# Changing a nanobody against a MobA/VirD2-like nuclease domain

The target is a MobA/VirD2-like nuclease domain-containing protein from Pseudomonadota.

Target sequence: MIIIASQRGGAAKLAAHLLNDRDNDHVELHEVSGFLSDTLDGALQEARAQSMGTRCDQYLFSVSLNPPETEKVDISVFEQAISRIEERMHLQDQPRVIVFHEKEGRRHAHCVWSRIDTKAMKAVNLPV

Starting nanobody, numbered sequentially: QVQLQESGGGLVQAGGSLRLSCAASGYTRGIKLMGWYRQAPGKEREFVAAITWDGTTTYADSVKGRFTISRDNAKNTVYLQMNSLKPEDTAVYYCAAAMREGKGLRYWGQGTQVTVSS

Modelled complex:
């Protein structure tokens, strides 16, 4: 499984990108956790709003999980991988969204966490 | 489960003020944060403000400096003080609560109409 990660801002642009997929048969909002909103755009808008109480411009941590095209991967495998990334990056207490993209039964996942620790009102520093 | 009851909506002139209340009942110990969304006719639901259990507040840019969210933990009630209201603040205001457990689990109120006349 190929994993691509980045720290970024641009909540509205990312939301539009994740929902707009010219090469997929299906886009599914799988989870919105820790946000008040139940939509992708609303959740990422909340993360942006939280970041404005901090100096953090790159307030999102975005990960894509891409299995080889020859494999069909169960949702539970994606969820386990996301949980391991979450633990390694110290993001267990952070809000997140999970989006699945499918084409011909092949699935890849996107997970986006807020990097803003609202208790401390500062960014979570991610190990690299 | 959690039930949310909004109150305080109504008709107000531009430049005026309203205070919304949202009372939570049921399993309130499981609430991580509460807040407000709004939806104007023909528009997407828009984040307004949120407050965590420990009092940390977050605001959308469009309301910052005019709206204040607060919480009375003893009453499990969240308030939205809306000052310097503008016609573009006209919307149905929804209270919401996000739970500590059950990722994706949240509750919504039925909404209260706020109308700001010019």
């Amino acid at each position: 499984m190929i994993i691509i990660a980045s720290q970024r801002g641009g909540a509205a642009k990312l939301a539009a990108h994740l929902l707009n997929d010219r090469d997929n048969d299906h886009v599914e909002l799988h989870e919105v956790s820790g946000f008040l909103s139940d939509t992708l755009d609303g959740a990422l808008q909340e993360a942006r709003a939280q970041s404005m109480g901090t100096r953090c411009d790159q307030y999102l941590f975005s990960v894509s999980l891409n299995p080889p095209e020859t494999e069909k991967v169960d949702i539970s495998v994606f969820e386990q991988a996301i949980s391991r990334i979450e633990e390694r990056m110290h993001l267990q207490d952070q809000p997140r969204v999970i989006v699945f993209h499918e084409k011909e039964g092949r699935r890849h996942a996107h997970c986006v966490w807020s990097r803003i620790d609202t208790k401390a009102m500062k960014a979570v520093n991610l190990p690299v | 489960q959690v039930q949310l009851q909004e109150s305080g909506g109504g008709l107000v002139q531009a430049g005026g003020s309203l205070r919304l209340s949202c009372a939570a009942s049921g399993y309130t110990r499981g609430i991580k944060l509460m807040g407000w969304y709004r939806q104007a006719p023909g528009k997407e639901r828009e984040f307004v403000a949120a407050i965590t259990w420990d009092g940390t507040t977050t605001y959308a840019d469009s309301v910052k400096g005019r709206f204040t969210i607060s919480r009375d933990n003893a009453k499990n009630t969240v308030y939205l003080q809306m000052n310097s209201l503008k016609p573009e603040d006209t919307a149905v205001y929804y209270c919401a609560a996000a739970m500590r457990e059950g990722k994706g689990l949240r509750y919504w109120g039925q909404g209260t109409q706020v109308t700001v006349s010019s």

All structures and binding outcomes here are computed, not measured.

## Ala98→Phe and Arg106→Leu

The starting binder cannot be placed reliably on the target, so its contacts are unknown. What happens when both these CDR3 positions become more hydrophobic?

Prediction: The variant is expected to be a weaker binder. Its placement stays uncertain, leaving the result unexplained, and the starting design remains the baseline.

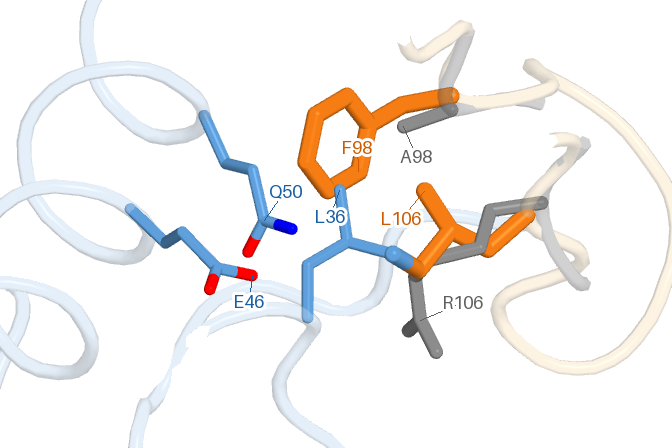
Ala98→Phe and Arg106→Leu near target Leu36, Glu46 and Gln50, with the old binder overlaid on the new pose (old side chains gray, new orange, target blue). Throughout, dashed lines are the polar contacts of just the one model drawn; the text counts only contacts that most of the models share.

## Gly104→Leu

Binder Gly104, also in CDR3, has no known contacts either. Does leucine help here?

Prediction: It is predicted to bind worse, again without a reliable pose. The loop may need glycine's flexibility.

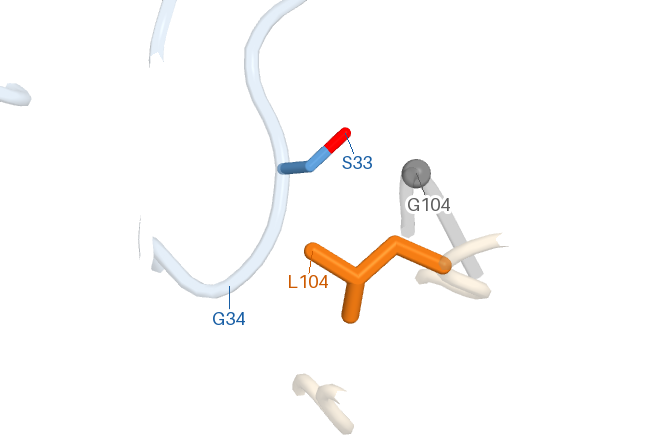
Gly104→Leu near target Ser33 and Gly34, with the old binder overlaid on the new pose.

## Ala98→Leu

What if binder Ala98, its contacts still unknown, alone becomes leucine?

Prediction: This design is predicted to bind better and becomes the baseline. A credible pose emerges, with Leu98 against Gly34 in a target loop. Glycine leaves its backbone exposed, which leucine can plausibly cover.

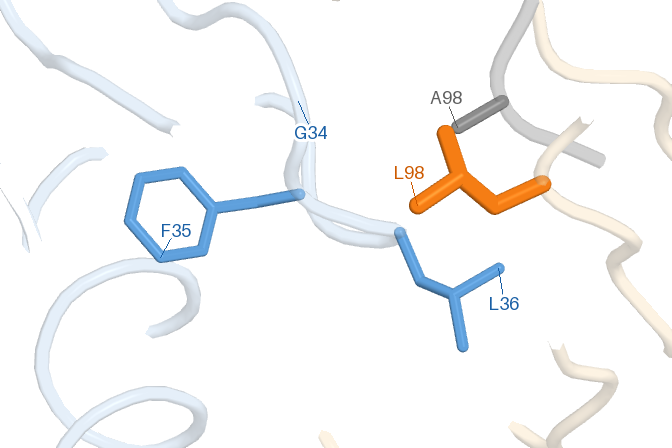
Ala98→Leu with target Gly34, Phe35 and Leu36.

## Lys103→Leu and Arg106→Tyr

In CDR3, Lys103 forms a salt bridge with target Glu86, touches Ser33, hydrogen-bonds to the backbone of Gly34, Gln92 and Gln94, and lies near the like-charged Arg96. Binder Arg106 touches target Leu36 and hydrogen-bonds to the Val32 and Phe35 backbone. How do uncharged replacements fare?

Prediction: A far weaker binder is expected, and the pose becomes unreliable. Losing those polar links is the likely cause, though the two changes cannot be separated.

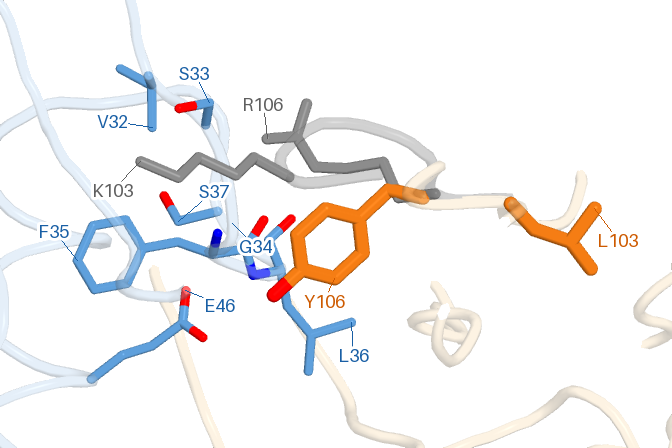
Lys103→Leu and Arg106→Tyr overlaid on the earlier pose, with target Val32 through Ser37 and Glu46.

## Leu33→Met

Binder Leu33, in CDR1, rests against target Leu36. What does an unbranched side chain do?

Prediction: Methionine is predicted to bind better and is carried forward. It touches the same Leu36, so contacts alone do not explain the gain; its flexibility may allow a closer fit.

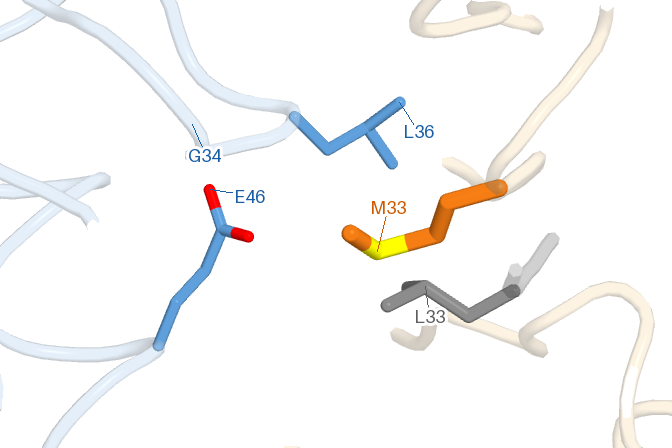
Leu33→Met with target Gly34, Leu36 and Glu46.

## Met34→Tyr

Neighboring binder Met34 only grazes target Leu36. Is tyrosine an improvement?

Prediction: The design is expected to be a weaker binder. Tyr34 also just brushes Leu36, which gains contact with binder Leu98 and Arg106 but loses Ala96. This position usually faces a nanobody's core, where a ring could disturb the packing.

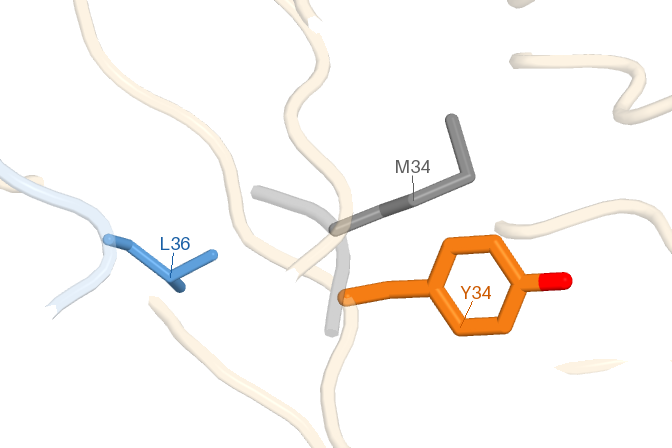
Met34→Tyr with target Leu36.

## Arg106→Lys

In the current baseline, binder Arg106 hydrogen-bonds to the backbone of target Val32, Phe35, Leu36 and Ser37, and lies against Val32, Ser37 and Asp38. Can lysine do the same job?

Prediction: It is predicted to bind far worse. Lysine touches Leu36 and Ser37 and keeps the Val32 and Ser37 bonds, but loses the others and the Asp38 contact. Charge alone seems insufficient: arginine's broad guanidinium group can reach more backbone oxygens.

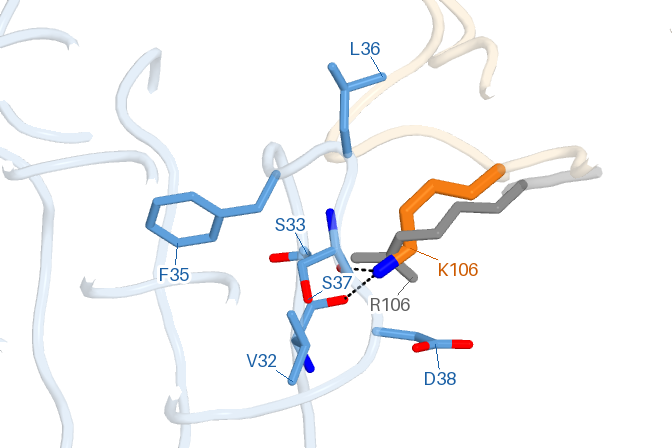
Arg106→Lys with target Val32, Ser33 and Phe35 through Asp38.

## Lys103→Tyr

In this baseline's model, binder Lys103 touches target Ser33 and sits near the positive Arg96. What follows from a neutral aromatic residue?

Prediction: A far weaker binder is expected, although Tyr103 contacts Ser33 and Gly34 and hydrogen-bonds to the Gln94 backbone. Pairing with target Glu86, seen in an earlier model, may matter more than relieving repulsion.

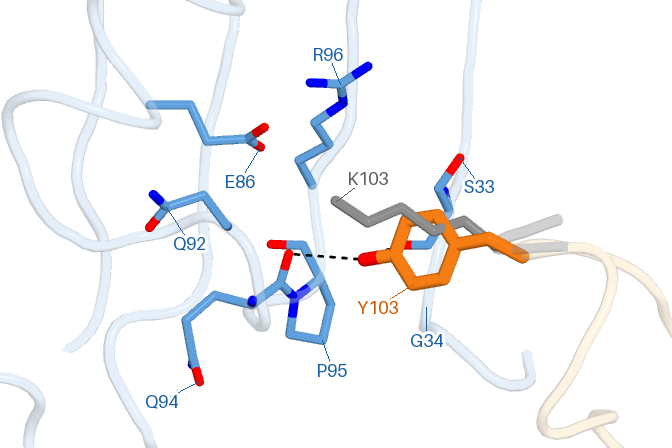
Lys103→Tyr with target Ser33, Gly34, Glu86, Gln92 and Gln94 through Arg96.

## Met34→Phe

Binder Met34 still makes only glancing contact with target Leu36. How does a ring without a hydroxyl fare?

Prediction: This variant is predicted to bind far worse and cannot be placed reliably. Together with the tyrosine result, this suggests that rings fit poorly here.

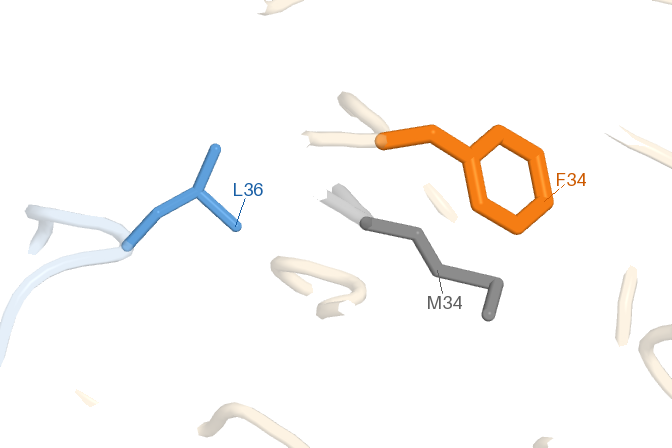
Met34→Phe with target Leu36.

## Thr58→Phe

Binder Thr58, in CDR2, lies against Ala49 and Gln50 on a target helix. What does a larger, nonpolar side chain do?

Prediction: The result is expected to be a stronger binder and becomes the baseline. Phe58 keeps both contacts and reaches Thr118 and Met121 in a target loop, probably burying more nonpolar surface.

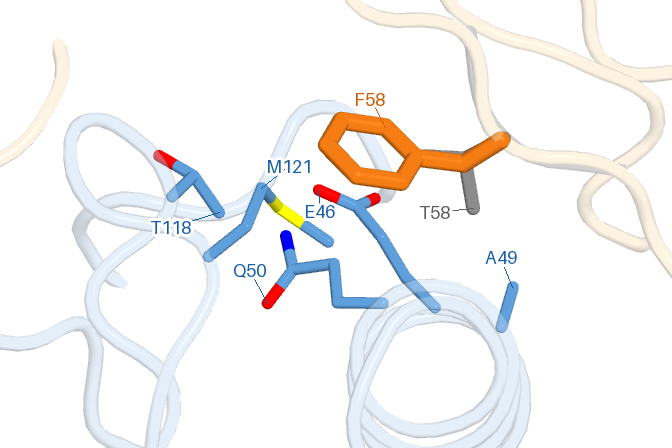
Thr58→Phe with target Glu46, Ala49, Gln50, Thr118 and Met121.

## Asp54→Glu and Lys103→Arg

Binder Asp54, in CDR2, has no lasting target contact. Lys103 now shows the earlier pattern again: target Ser33, the Glu86 salt bridge, backbone bonds to Gly34, Gln92 and Gln94, and Arg96 nearby. What if both grow longer but keep their charges?

Prediction: The pair is predicted to bind better, and both changes are kept. Glu54 grazes target Lys119. Arg103 retains lysine's contacts except Gln92 and now lies against Arg96, perhaps by guanidinium stacking. Either change could be responsible.

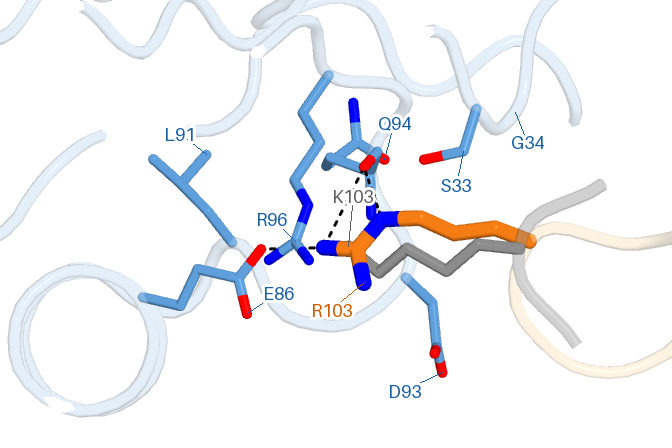
Lys103→Arg with target Ser33, Gly34, Glu86, Leu91, Asp93, Gln94 and Arg96.

## Leu98→Gly and Gly102→Leu

Binder Leu98 covers target Gly34, Phe35 and Leu36, while Gly102 has no steady partner. What comes of swapping these CDR3 residues?

Prediction: A weaker binder is expected. Leu102 reaches target Asp93, but Gly98 only skims Leu36, and binder Arg103 loses its backbone bond to Gly34. New contacts elsewhere evidently do not compensate. Losing Leu98's packing is a plausible cause, though it is not isolated.

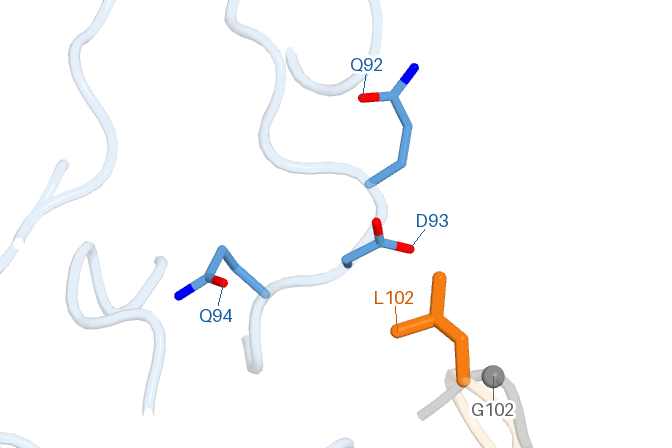
Gly102→Leu with target Gln92, Asp93 and Gln94.

## Gly102→Pro

Binder Gly102 makes no consistent contact. Does rigid proline make a difference?

Prediction: Predicted binding is about the same, so glycine stays. Pro102 touches target Asp93, but binder Tyr37 loses its bond to target Ser37 and Leu98 slips off Leu36. Gains and losses may cancel.

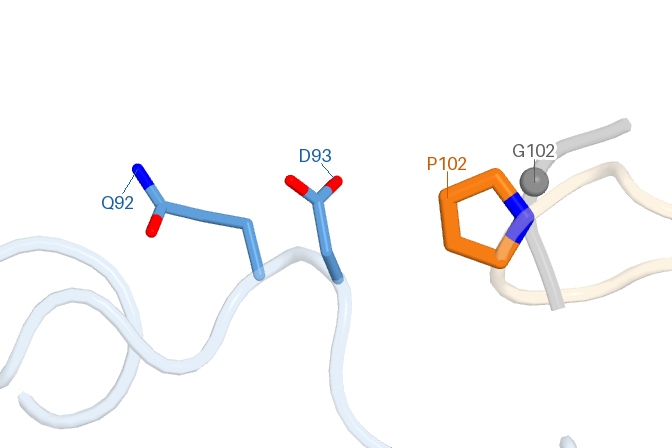
Gly102→Pro with target Gln92 and Asp93.

## Thr56→Asn

Binder Thr56, in CDR2, rests on target Met121. What does an amide offer?

Prediction: Binding is expected to be similar, and the baseline stands. Asn56 keeps that contact and hydrogen-bonds to the target's Thr118 backbone, perhaps merely replacing a bond to water.

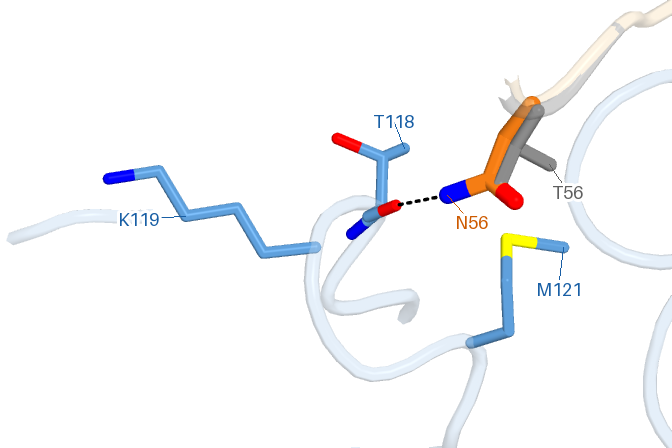
Thr56→Asn with target Thr118, Lys119 and Met121.

## Trp53→Ser

Binder Trp53, in CDR2, has no persistent contact with the target. Does removing its ring matter?

Prediction: Little difference in binding is predicted, and the change is not kept. Serine also finds no partner, so this position probably lies outside the interface.

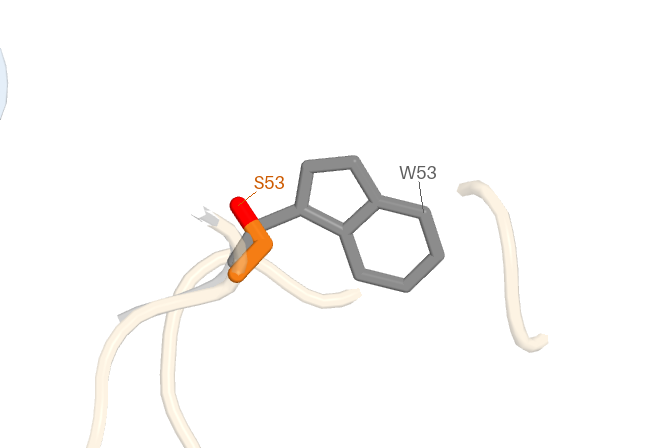
Trp53→Ser, with no target residue close enough to show.

## Thr28→Val and Arg29→Ser

Neither of these binder CDR1 residues steadily touches the target. What happens when both are replaced?

Prediction: Expected binding is essentially unchanged, and the baseline stays. The new residues likewise remain clear of the target, which probably explains the tolerance.

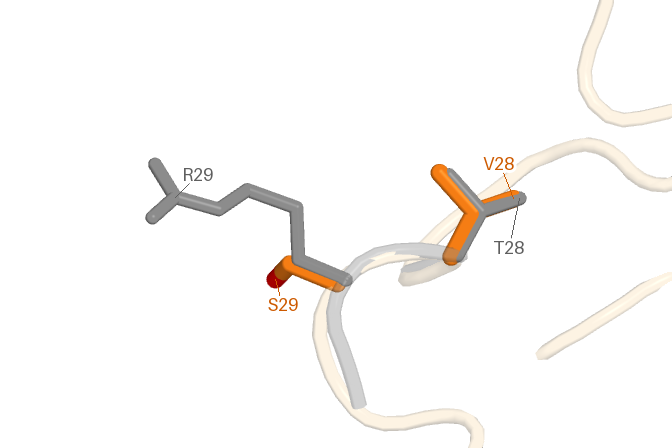
Thr28→Val and Arg29→Ser, with no target residue close enough to show.

## What this target wants from a binder

The best design carries Leu33→Met, Asp54→Glu, Thr58→Phe, Ala98→Leu and Lys103→Arg. It is predicted to bind far better than the starting nanobody, with moderate confidence in the modelled interface.

Final sequence: QVQLQESGGGLVQAGGSLRLSCAASGYTRGIKMMGWYRQAPGKEREFVAAITWEGTTFYADSVKGRFTISRDNAKNTVYLQMNSLKPEDTAVYYCAALMREGRGLRYWGQGTQVTVSS

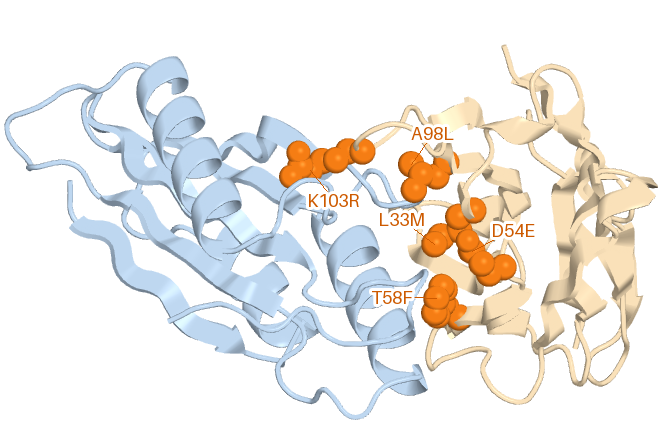
The final complex, with the target pale blue, the binder pale orange and the changed side chains as orange spheres.

The predictions favor aliphatic side chains on the target's Gly34–Leu36 loop, supplied by binder Met33 and Leu98, and an aromatic ring at binder position 58 spanning target Ala49, Gln50, Thr118 and Met121. They also favor arginine at binder position 106 for backbone hydrogen bonds, and a long positive side chain at 103 facing target Glu86.

The binder's framework contributes too, although no step tests it. Arg45 and Asp61 form salt bridges with target Asp38 and Arg48, respectively, while Tyr37, Phe47 and Trp108 add packing.

The predictions argue against rings at binder position 34, leucine at 104, uncharged residues at 103, and replacing Arg106, even with lysine. The changes tried at 28, 29, 53 and 56, and proline at 102, offer no predicted gain.